User: What surface does this nanobody cover on its target, a Streptomyces NUDIX hydrolase?

Target: MCMYAPPWGDVLLVCFDRRHQVALFPPGPSETGRSWALPAVQRRPAEPYRRAAQRLACAMAPPGGIRLGAVTGRIRPTAPGTWPRRRQGERRIFTAHLTARGAVHDTAVALVWLPYARVAERVGGVGAADLDLFLKGYVGGWIPDGWITLEWHVGQEV

Starting nanobody: QVQLVESGGGLVQAGGSLRLSCAASRYTSILLIMAWFRRAPGKEREFVAAINLLDGSTRYADSVKGRFTISRDHAKNTVSLQMNSLRPEDTAVYYCAILVPGFGSLSPENVHYWGQGTRVTVSA

Modelled complex:
Amino acid sequence: MCMYAPPWGDVLLVCFDRRHQVALFPPGPSETGRSWALPAVQRRPAEPYRRAAQRLACAMAPPGGIRLGAVTGRIRPTAPGTWPRRRQGERRIFTAHLTARGAVHDTAVALVWLPYARVAERVGGVGAADLDLFLKGYVGGWIPDGWITLEWHVGQEV
Amino acid sequence: QVQLVESGGGLVQAGGSLRLSCAASRYTSILLIMAWFRRAPGKEREFVAAINLLDGSTRYADSVKGRFTISRDHAKNTVSLQMNSLRPEDTAVYYCAILVPGFGSLSPENVHYWGQGTRVTVSA
């Protein structure tokens, strides 16, 4: 049987500091490929996506340390050229910002802050150029409030 | 950097139970996954069970579903594996592990930190 457990994390967070760096988990020491990861959380049954994003933000920093942004990226569940029979649920990316006094908690796997322009190359995946364009557009102020669709498929087989 | 220490291994008769524990040397953050893997003699390490520390959700290998239960104690920064209805094929060294959510699979190559392992032997 070649079934893998579904990915953990249908809500991802792009948390910016005031210098437009983004918090990422680095790869483990035994990694053979690029495996930087955005912080992620799995929704509870029937939980709205924004509620899960807020839970993740509250886990990353003391109360009031992170504010969710108004822009959301929606990742389609279907990779180009394939048709998965499972509806594993769409994944969403929320933008978030450290507040002026905010700091992330110390963790066993420490978050590393990287310039936003380096994020897509670190996390990789099919359609990573869409993630790169999204981040650059968000920082540049040309993405309207609400949500947009990304053609990015992290960790999926083609 | 972080050290994971397993305990609770030992010798048990088939049908018996054991409870493994894993303590981390420092706060592991609720942003991470703690998991158990095992390695039988002559075999590769394989996934057993995992718990997402943020929401408490769990996942199990098919071979252990219904027999093993993973749980956590936030206050003590520990994770436990209750193993019931043990079989001789559960004989292995059991390893505690830390992973990050968002990876595509719960496989050994995605593990950030490993424990030293604790031996479980299930006699017929």
């Amino acid at each position: 049987m070649c079934m893998y457990a579904p990915p953990w994390g249908d809500v991802l967070l792009v948390c910016f500091d005031r210098r437009h760096q983004v918090a990422l988990f680095p790869p483990g020491p035994s990694e053979t490929g690029r495996s930087w990861a955005l912080p992620a959380v799995q929704r509870r049954p029937a939980e709205p996506y924004r509620r899960a994003a807020q839970r993740l933000a509250c886990a990353m920093a003391p109360p009031g340390g992170i504010r969710l942004g108004a822009v959301t990226g929606r990742i389609r569940p279907t990779a180009p050229g394939t048709w998965p029979r499972r509806r594993q649920g769409e994944r969403r990316i929320f933008t978030a910002h450290l507040t002026a006094r905010g700091a992330v908690h110390d963790t066993a796997v420490a978050l590393v802050w990287l310039p936003y322009a380096r994020v897509a190359e670190r996390v990789g995946g099919v359609g990573a150029a869409d993630l790169d364009l999204f981040l650059k557009g968000y920082v540049g102020g040309w993405i309207p409030d609400g949500w947009i669709t990304l053609e990015w498929h992290v960790g999926q087989e083609v | 950097q972080v050290q994971l220490v397993e305990s609770g291994g030992g010798l048990v008769q088939a049908g018996g139970s054991l409870r493994l524990s894993c303590a981390a040397s420092r706060y592991t953050s609720i942003l991470l996954i703690m998991a158990w893997f095992r390695r039988a003699p002559g075999k590769e390490r394989e996934f057993v069970a995992a718990i997402n520390l943020l929401d408490g959700s769990t996942r199990y290998a098919d071979s252990v579903k219904g027999r093993f239960t993973i749980s956590r104690d936030h206050a003590k920064n520990t994770v436990s594996l209750q193993m019931n209805s043990l079989r001789p094929e559960d004989t292995a060294v059991y390893y505690c592990a830390i992973l990050v959510p968002g990876f595509g699979s719960l496989s050994p190559e995605n593990v950030h930190y490993w424990g030293q392992g604790t031996r479980v032997t299930v006699s017929a």

Model: It covers a largely nonpolar patch formed by a helix and the loops bearing target Trp8, Phe25 and Val109. All structures and binding outcomes here are computed, with no affinity measurements behind them. Numbering is sequential along each chain.

User: What does tyrosine in place of Arg59 do?

Model: This CDR2 arginine lies against target Trp8 and hydrogen-bonds to the backbone of Pro6 and Pro7. The mutation is predicted to be neutral, so the start remains the current lead. Tyrosine meets target Pro7 in a shifted pose, losing several Trp8 contacts at no apparent cost.

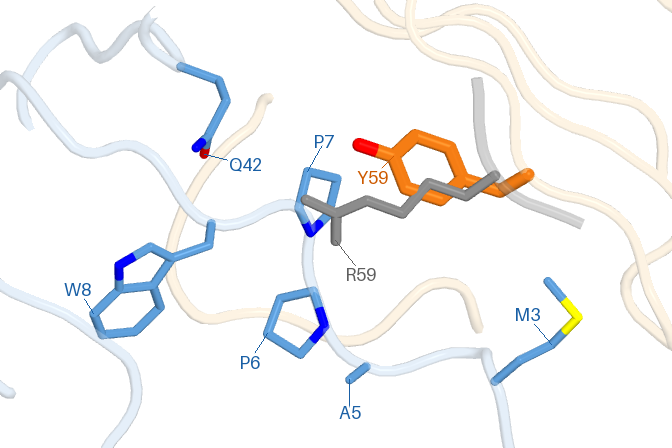
Tyrosine (orange) in place of Arg59 (gray), with target Pro6, Pro7 and Trp8 (blue). Throughout, dashed lines are the polar contacts of just the one model drawn; some don't hold up in repeat predictions, and the text doesn't count them.

User: And leucine in place of Thr28?

Model: Thr28, in CDR1, touches target Ala108. Predicted binding is about the same, and threonine stays. Leucine only grazes Ala108, suggesting its extra bulk goes unused.

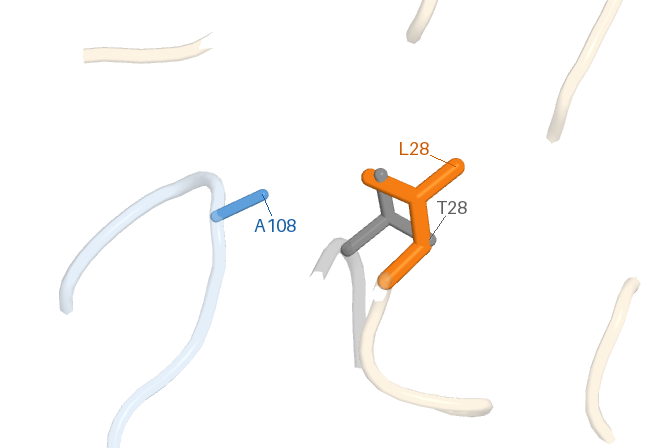
Leucine in place of Thr28, with target Ala108.

User: Tryptophan in place of Asp55?

Model: Asp55, in CDR2, brushes target Val41, Gln42 and Arg55. This mutant is predicted to bind worse. No reliable pose emerges, though an acid may suit the nearby arginine better.

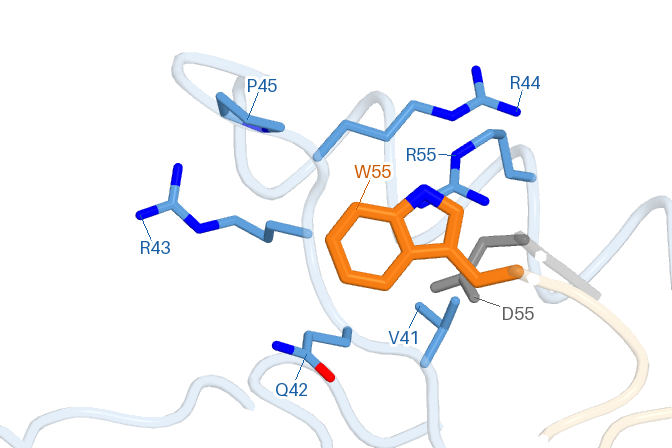
Tryptophan in place of Asp55, with target Val41, Gln42 and Arg55.

User: Leucine in place of Phe103?

Model: Phe103, in CDR3, rests on target Ala37. The mutant is predicted to bind better and becomes the current lead. Leucine keeps that contact, and binder Tyr113 reaches target Pro29. The smaller side chain may fit more easily.

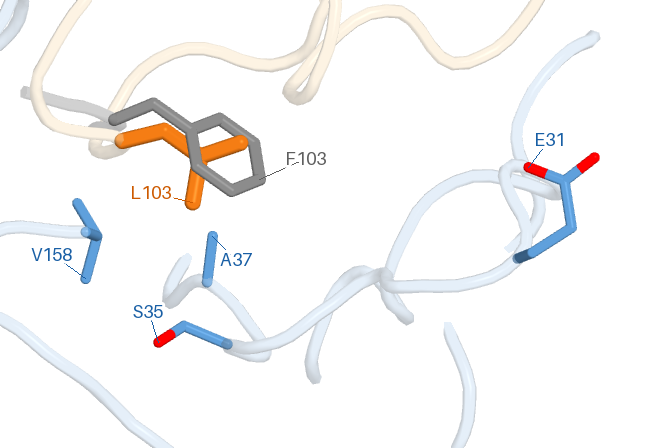
Leucine in place of Phe103, with target Ser35 and Ala37.

User: What about serine in place of Asn52?

Model: Asn52, in CDR2, sits against target Trp8. The predicted gain is large, and serine is carried forward. It still touches Trp8, while binder Leu54 and Ser57 reach target Ala59 and Gln42, respectively. A shorter side chain probably lets the loop settle closer.

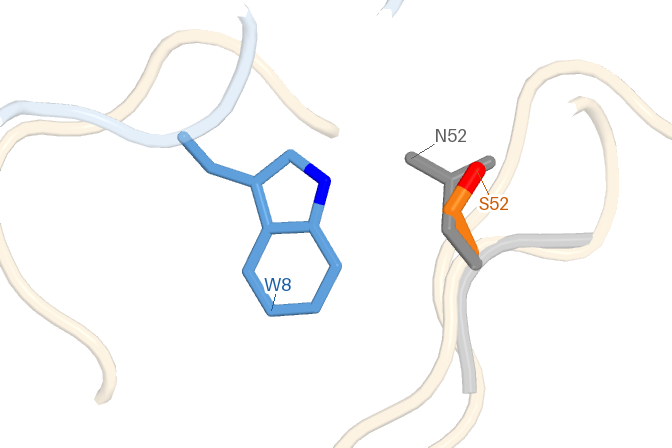
Serine in place of Asn52, with target Trp8.

User: Tyrosine in place of Ala50?

Model: Ala50, in CDR2, also touches target Trp8. The mutation is predicted to be strongly deleterious. Tyrosine meets target Pro7, the pose shifts, and binder Ile33 and Ser52 lose Trp8, suggesting that the ring crowds this site.

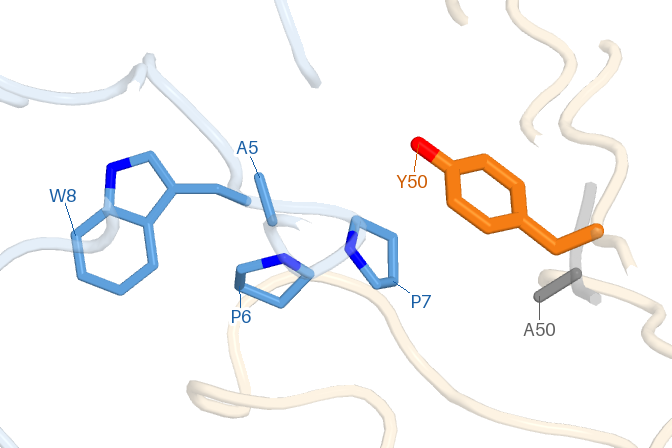
Tyrosine in place of Ala50, with target Pro7 and Trp8.

User: Histidine in place of Ile33, with tyrosine in place of Arg59?

Model: Ile33, in CDR1, and Arg59 both contact target Trp8, and the arginine also bonds to the adjoining backbone. The pair is predicted to bind far worse and yields no dependable pose. Tyrosine alone is neutral in the starting design, which casts suspicion on the polar histidine without isolating it.

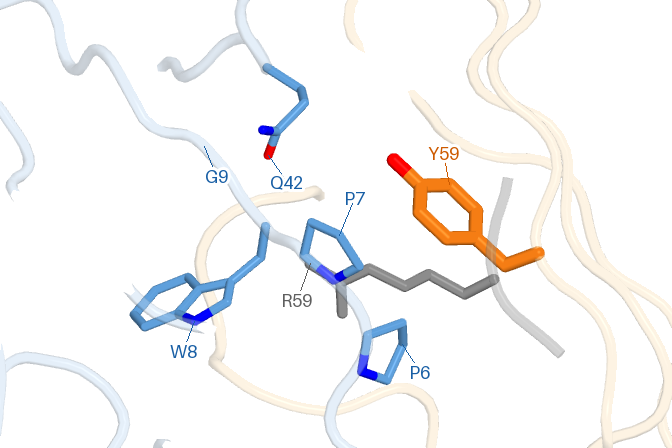
Tyrosine in place of Arg59, with target Pro6, Pro7 and Trp8.

User: Histidine in place of Ser29, with leucine in place of Val100?

Model: Ser29, in CDR1, touches target Thr107; Val100, in CDR3, touches target Phe25 and Val109. Together the mutations are predicted to be beneficial, and both join the current lead. In a shifted pose, histidine contacts target Phe25 and Thr107, and leucine contacts Phe25 and Ala37. Fuller packing around Phe25 may explain it, though neither mutation earns sole credit.

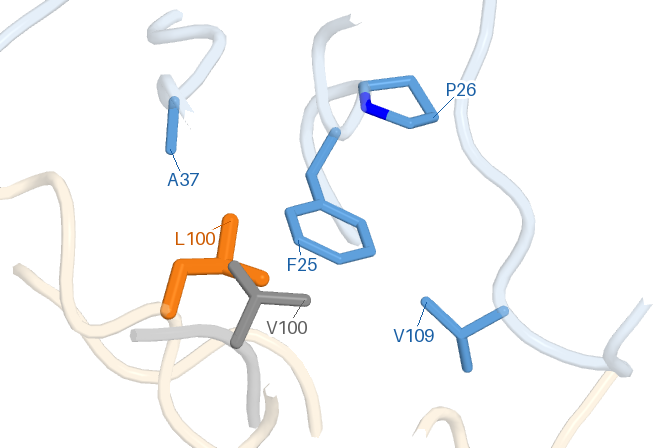
Leucine in place of Val100, with target Phe25, Ala37 and Val109.

User: Glutamate in place of His29, with tyrosine in place of Arg59?

Model: His29 contacts target Phe25 and Thr107, and Arg59 contacts target Trp8. The result is a large predicted loss. Glutamate trades Phe25 for target Ala108, and tyrosine trades Trp8 for target Gln42. Loosening the hold on either aromatic ring could be responsible.

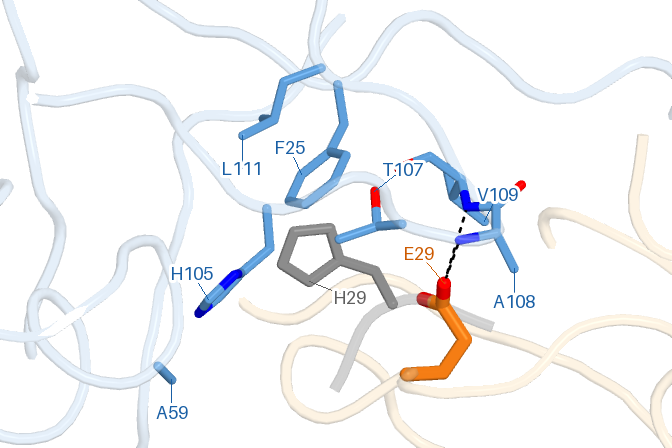
Glutamate in place of His29, with target Phe25, Thr107 and Ala108.

User: Serine in place of His29, with methionine in place of Leu54?

Model: His29 touches target Phe25 and Thr107, while Leu54, in CDR2, touches target Val41. The pair is predicted to be neutral and is not kept. Serine loses Phe25, while methionine adds target Leu56 and Ala59. The effects may cancel, or both may be small.

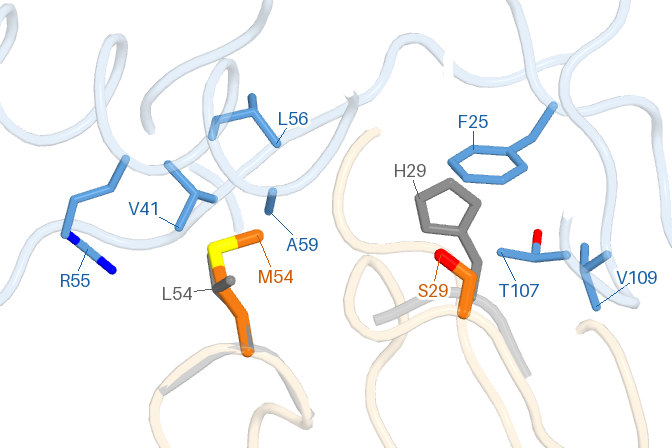
Methionine in place of Leu54 and serine in place of His29, with target Phe25, Val41 and Leu56.

User: Asparagine in place of Ser52, with tyrosine in place of His112?

Model: Ser52 touches target Trp8; His112, in CDR3, lies along target Pro27 and Gly28, hydrogen-bonding to the latter's backbone. This mutant is predicted to bind far worse. Asparagine keeps Trp8 and tyrosine adds target Pro26 and Val109, but binder Asp55 loses a salt bridge to target Arg44. Undoing the favorable serine is a likely cause, though tyrosine may contribute.

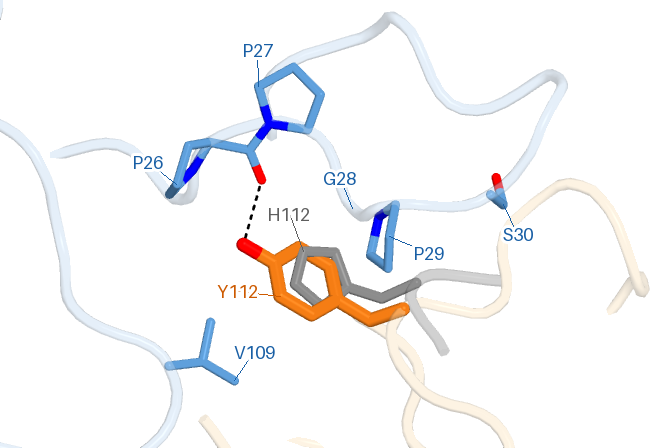
Tyrosine in place of His112, with target Pro26, Pro27 and Gly28.

User: Isoleucine in place of Gly102?

Model: The backbone of this CDR3 glycine hydrogen-bonds to target Arg91. A large predicted loss follows. There is no trustworthy pose to explain it, but a branched side chain may lack room or distort the loop.

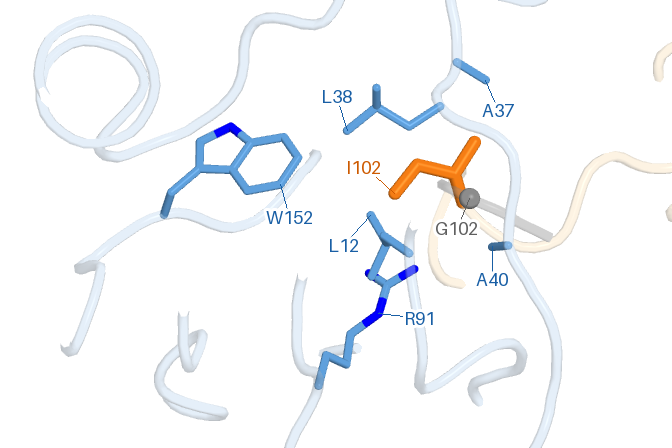
Isoleucine in place of Gly102, with target Leu38, Arg91 and Trp152.

User: Phenylalanine in place of Leu103?

Model: Leu103 now nestles against target Ala37 and Gly124. The reversal is predicted to be strongly deleterious. The ring merely skims target Arg91, and binder Phe47 and Leu106 lose target Pro6, again suggesting that leucine fits better.

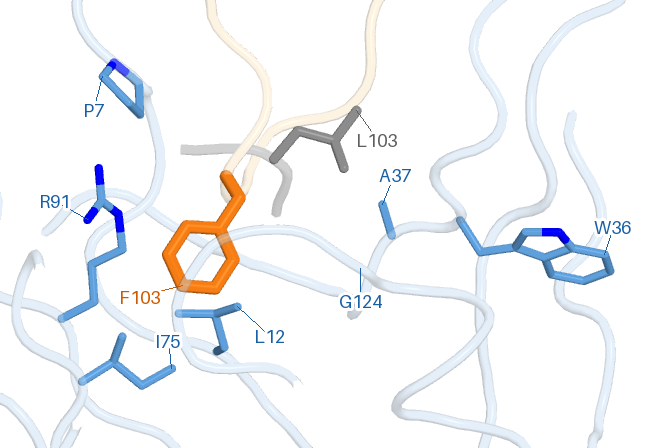
Phenylalanine in place of Leu103, with target Ala37, Arg91 and Gly124.

User: Leucine in place of Pro101?

Model: Pro101, in CDR3, rests on target Ala40. The mutant is predicted to bind far worse. Its placement is uncertain, but proline's rigid ring may be needed to shape the loop.

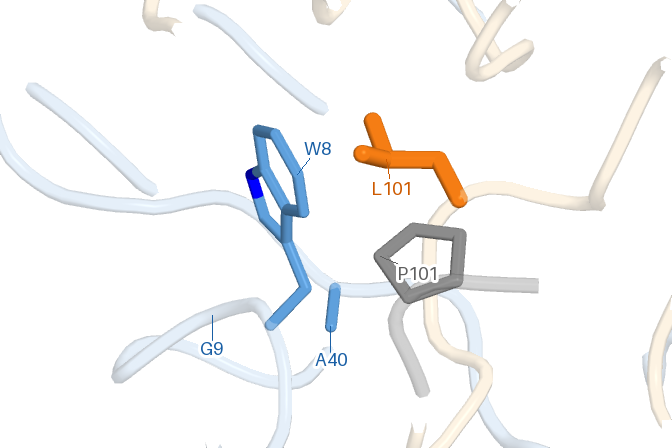
Leucine in place of Pro101, with target Trp8, Gly9 and Ala40.

User: How does tryptophan in place of Asp55 fare in the current lead?

Model: Here Asp55 forms salt bridges with target Arg44 and Arg55. The predicted loss is large, and no convincing pose results. Removing the charge that pairs with those arginines is the likely cost.

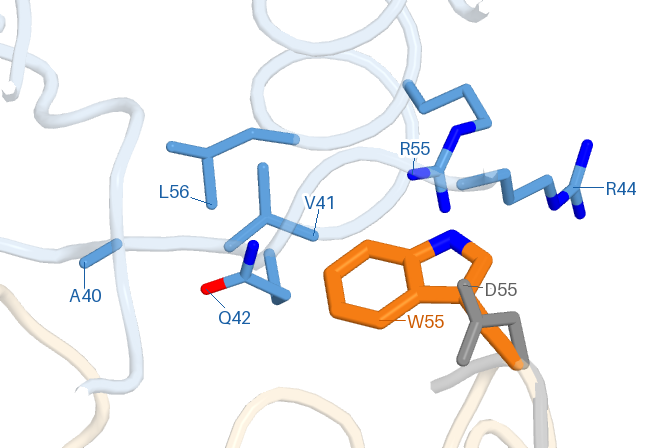
Tryptophan in place of Asp55, laid onto the earlier design's pose, with target Arg44 and Arg55.

User: Isoleucine in place of Leu32, with histidine in place of Ser52?

Model: Leu32, in CDR1, contacts target Phe25 and Val109, and Ser52 contacts target Trp8. The pair is predicted to bind far worse. Histidine keeps Trp8, but isoleucine finds no consistent contact. Altered branching at 32, added bulk at 52, or both may be to blame.

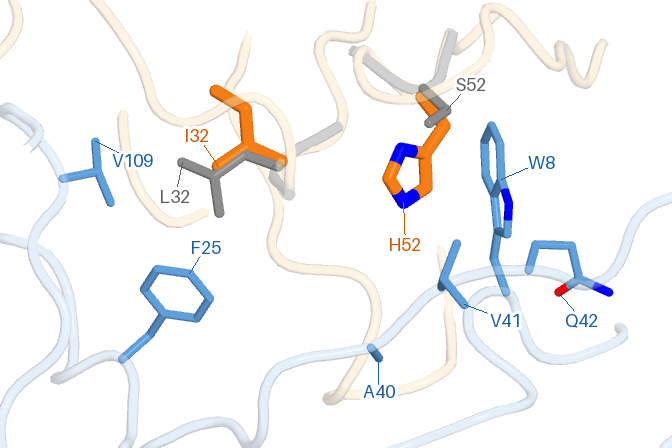
Histidine in place of Ser52 and isoleucine in place of Leu32, with target Trp8, Phe25 and Val109.

User: Tyrosine in place of Leu106?

Model: Leu106, in CDR3, lies against target Pro6 and Trp8 and shares a backbone hydrogen bond with Pro6. The mutation is predicted to be deleterious. Tyrosine adds target Ala5 but loses that bond, and binder Gly104 loses its own to Trp8. The larger ring may push the backbones apart.

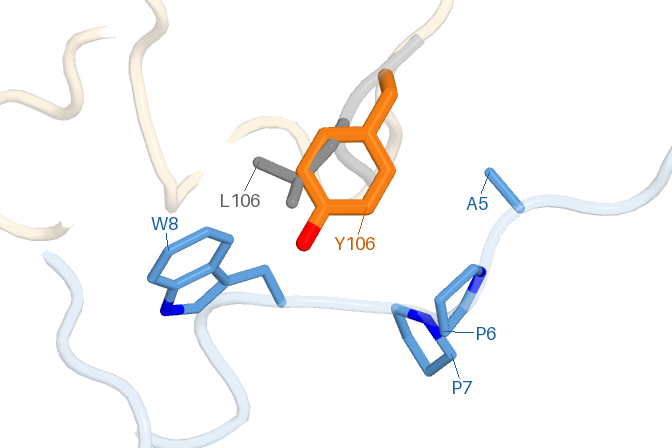
Tyrosine in place of Leu106, with target Ala5, Pro6 and Trp8.

User: Which design comes out best overall?

Model: The one carrying His29, Ser52, Leu100 and Leu103. It is predicted to bind far better than the start, with moderate confidence in the modelled interface.

Its sequence: QVQLVESGGGLVQAGGSLRLSCAASRYTHILLIMAWFRRAPGKEREFVAAISLLDGSTRYADSVKGRFTISRDHAKNTVSLQMNSLRPEDTAVYYCAILLPGLGSLSPENVHYWGQGTRVTVSA

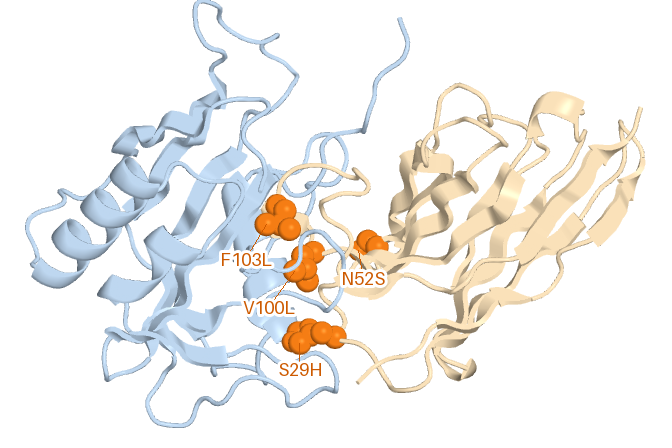
The final complex, with the target pale blue, the binder pale orange and side chains that differ from the start as orange spheres.

User: What does this target want from a binder?

Model: The predictions favor snug packing around target Trp8 and Phe25. Around Trp8, that means small binder residues at 50 and 52, alongside Ile33, Arg59 and Leu106. Phe25 is covered by binder leucines at 31, 32 and 100, plus His29, although positions 29 and 100 show their benefit only as a pair.

They also favor a compact Pro101, Gly102 and Leu103 stretch in CDR3, and an acid at binder position 55 facing target Arg44 and Arg55. Avoid bulky aromatics at binder positions 50, 55, 103 and 106, and large replacements for the proline and glycine that appear to shape CDR3.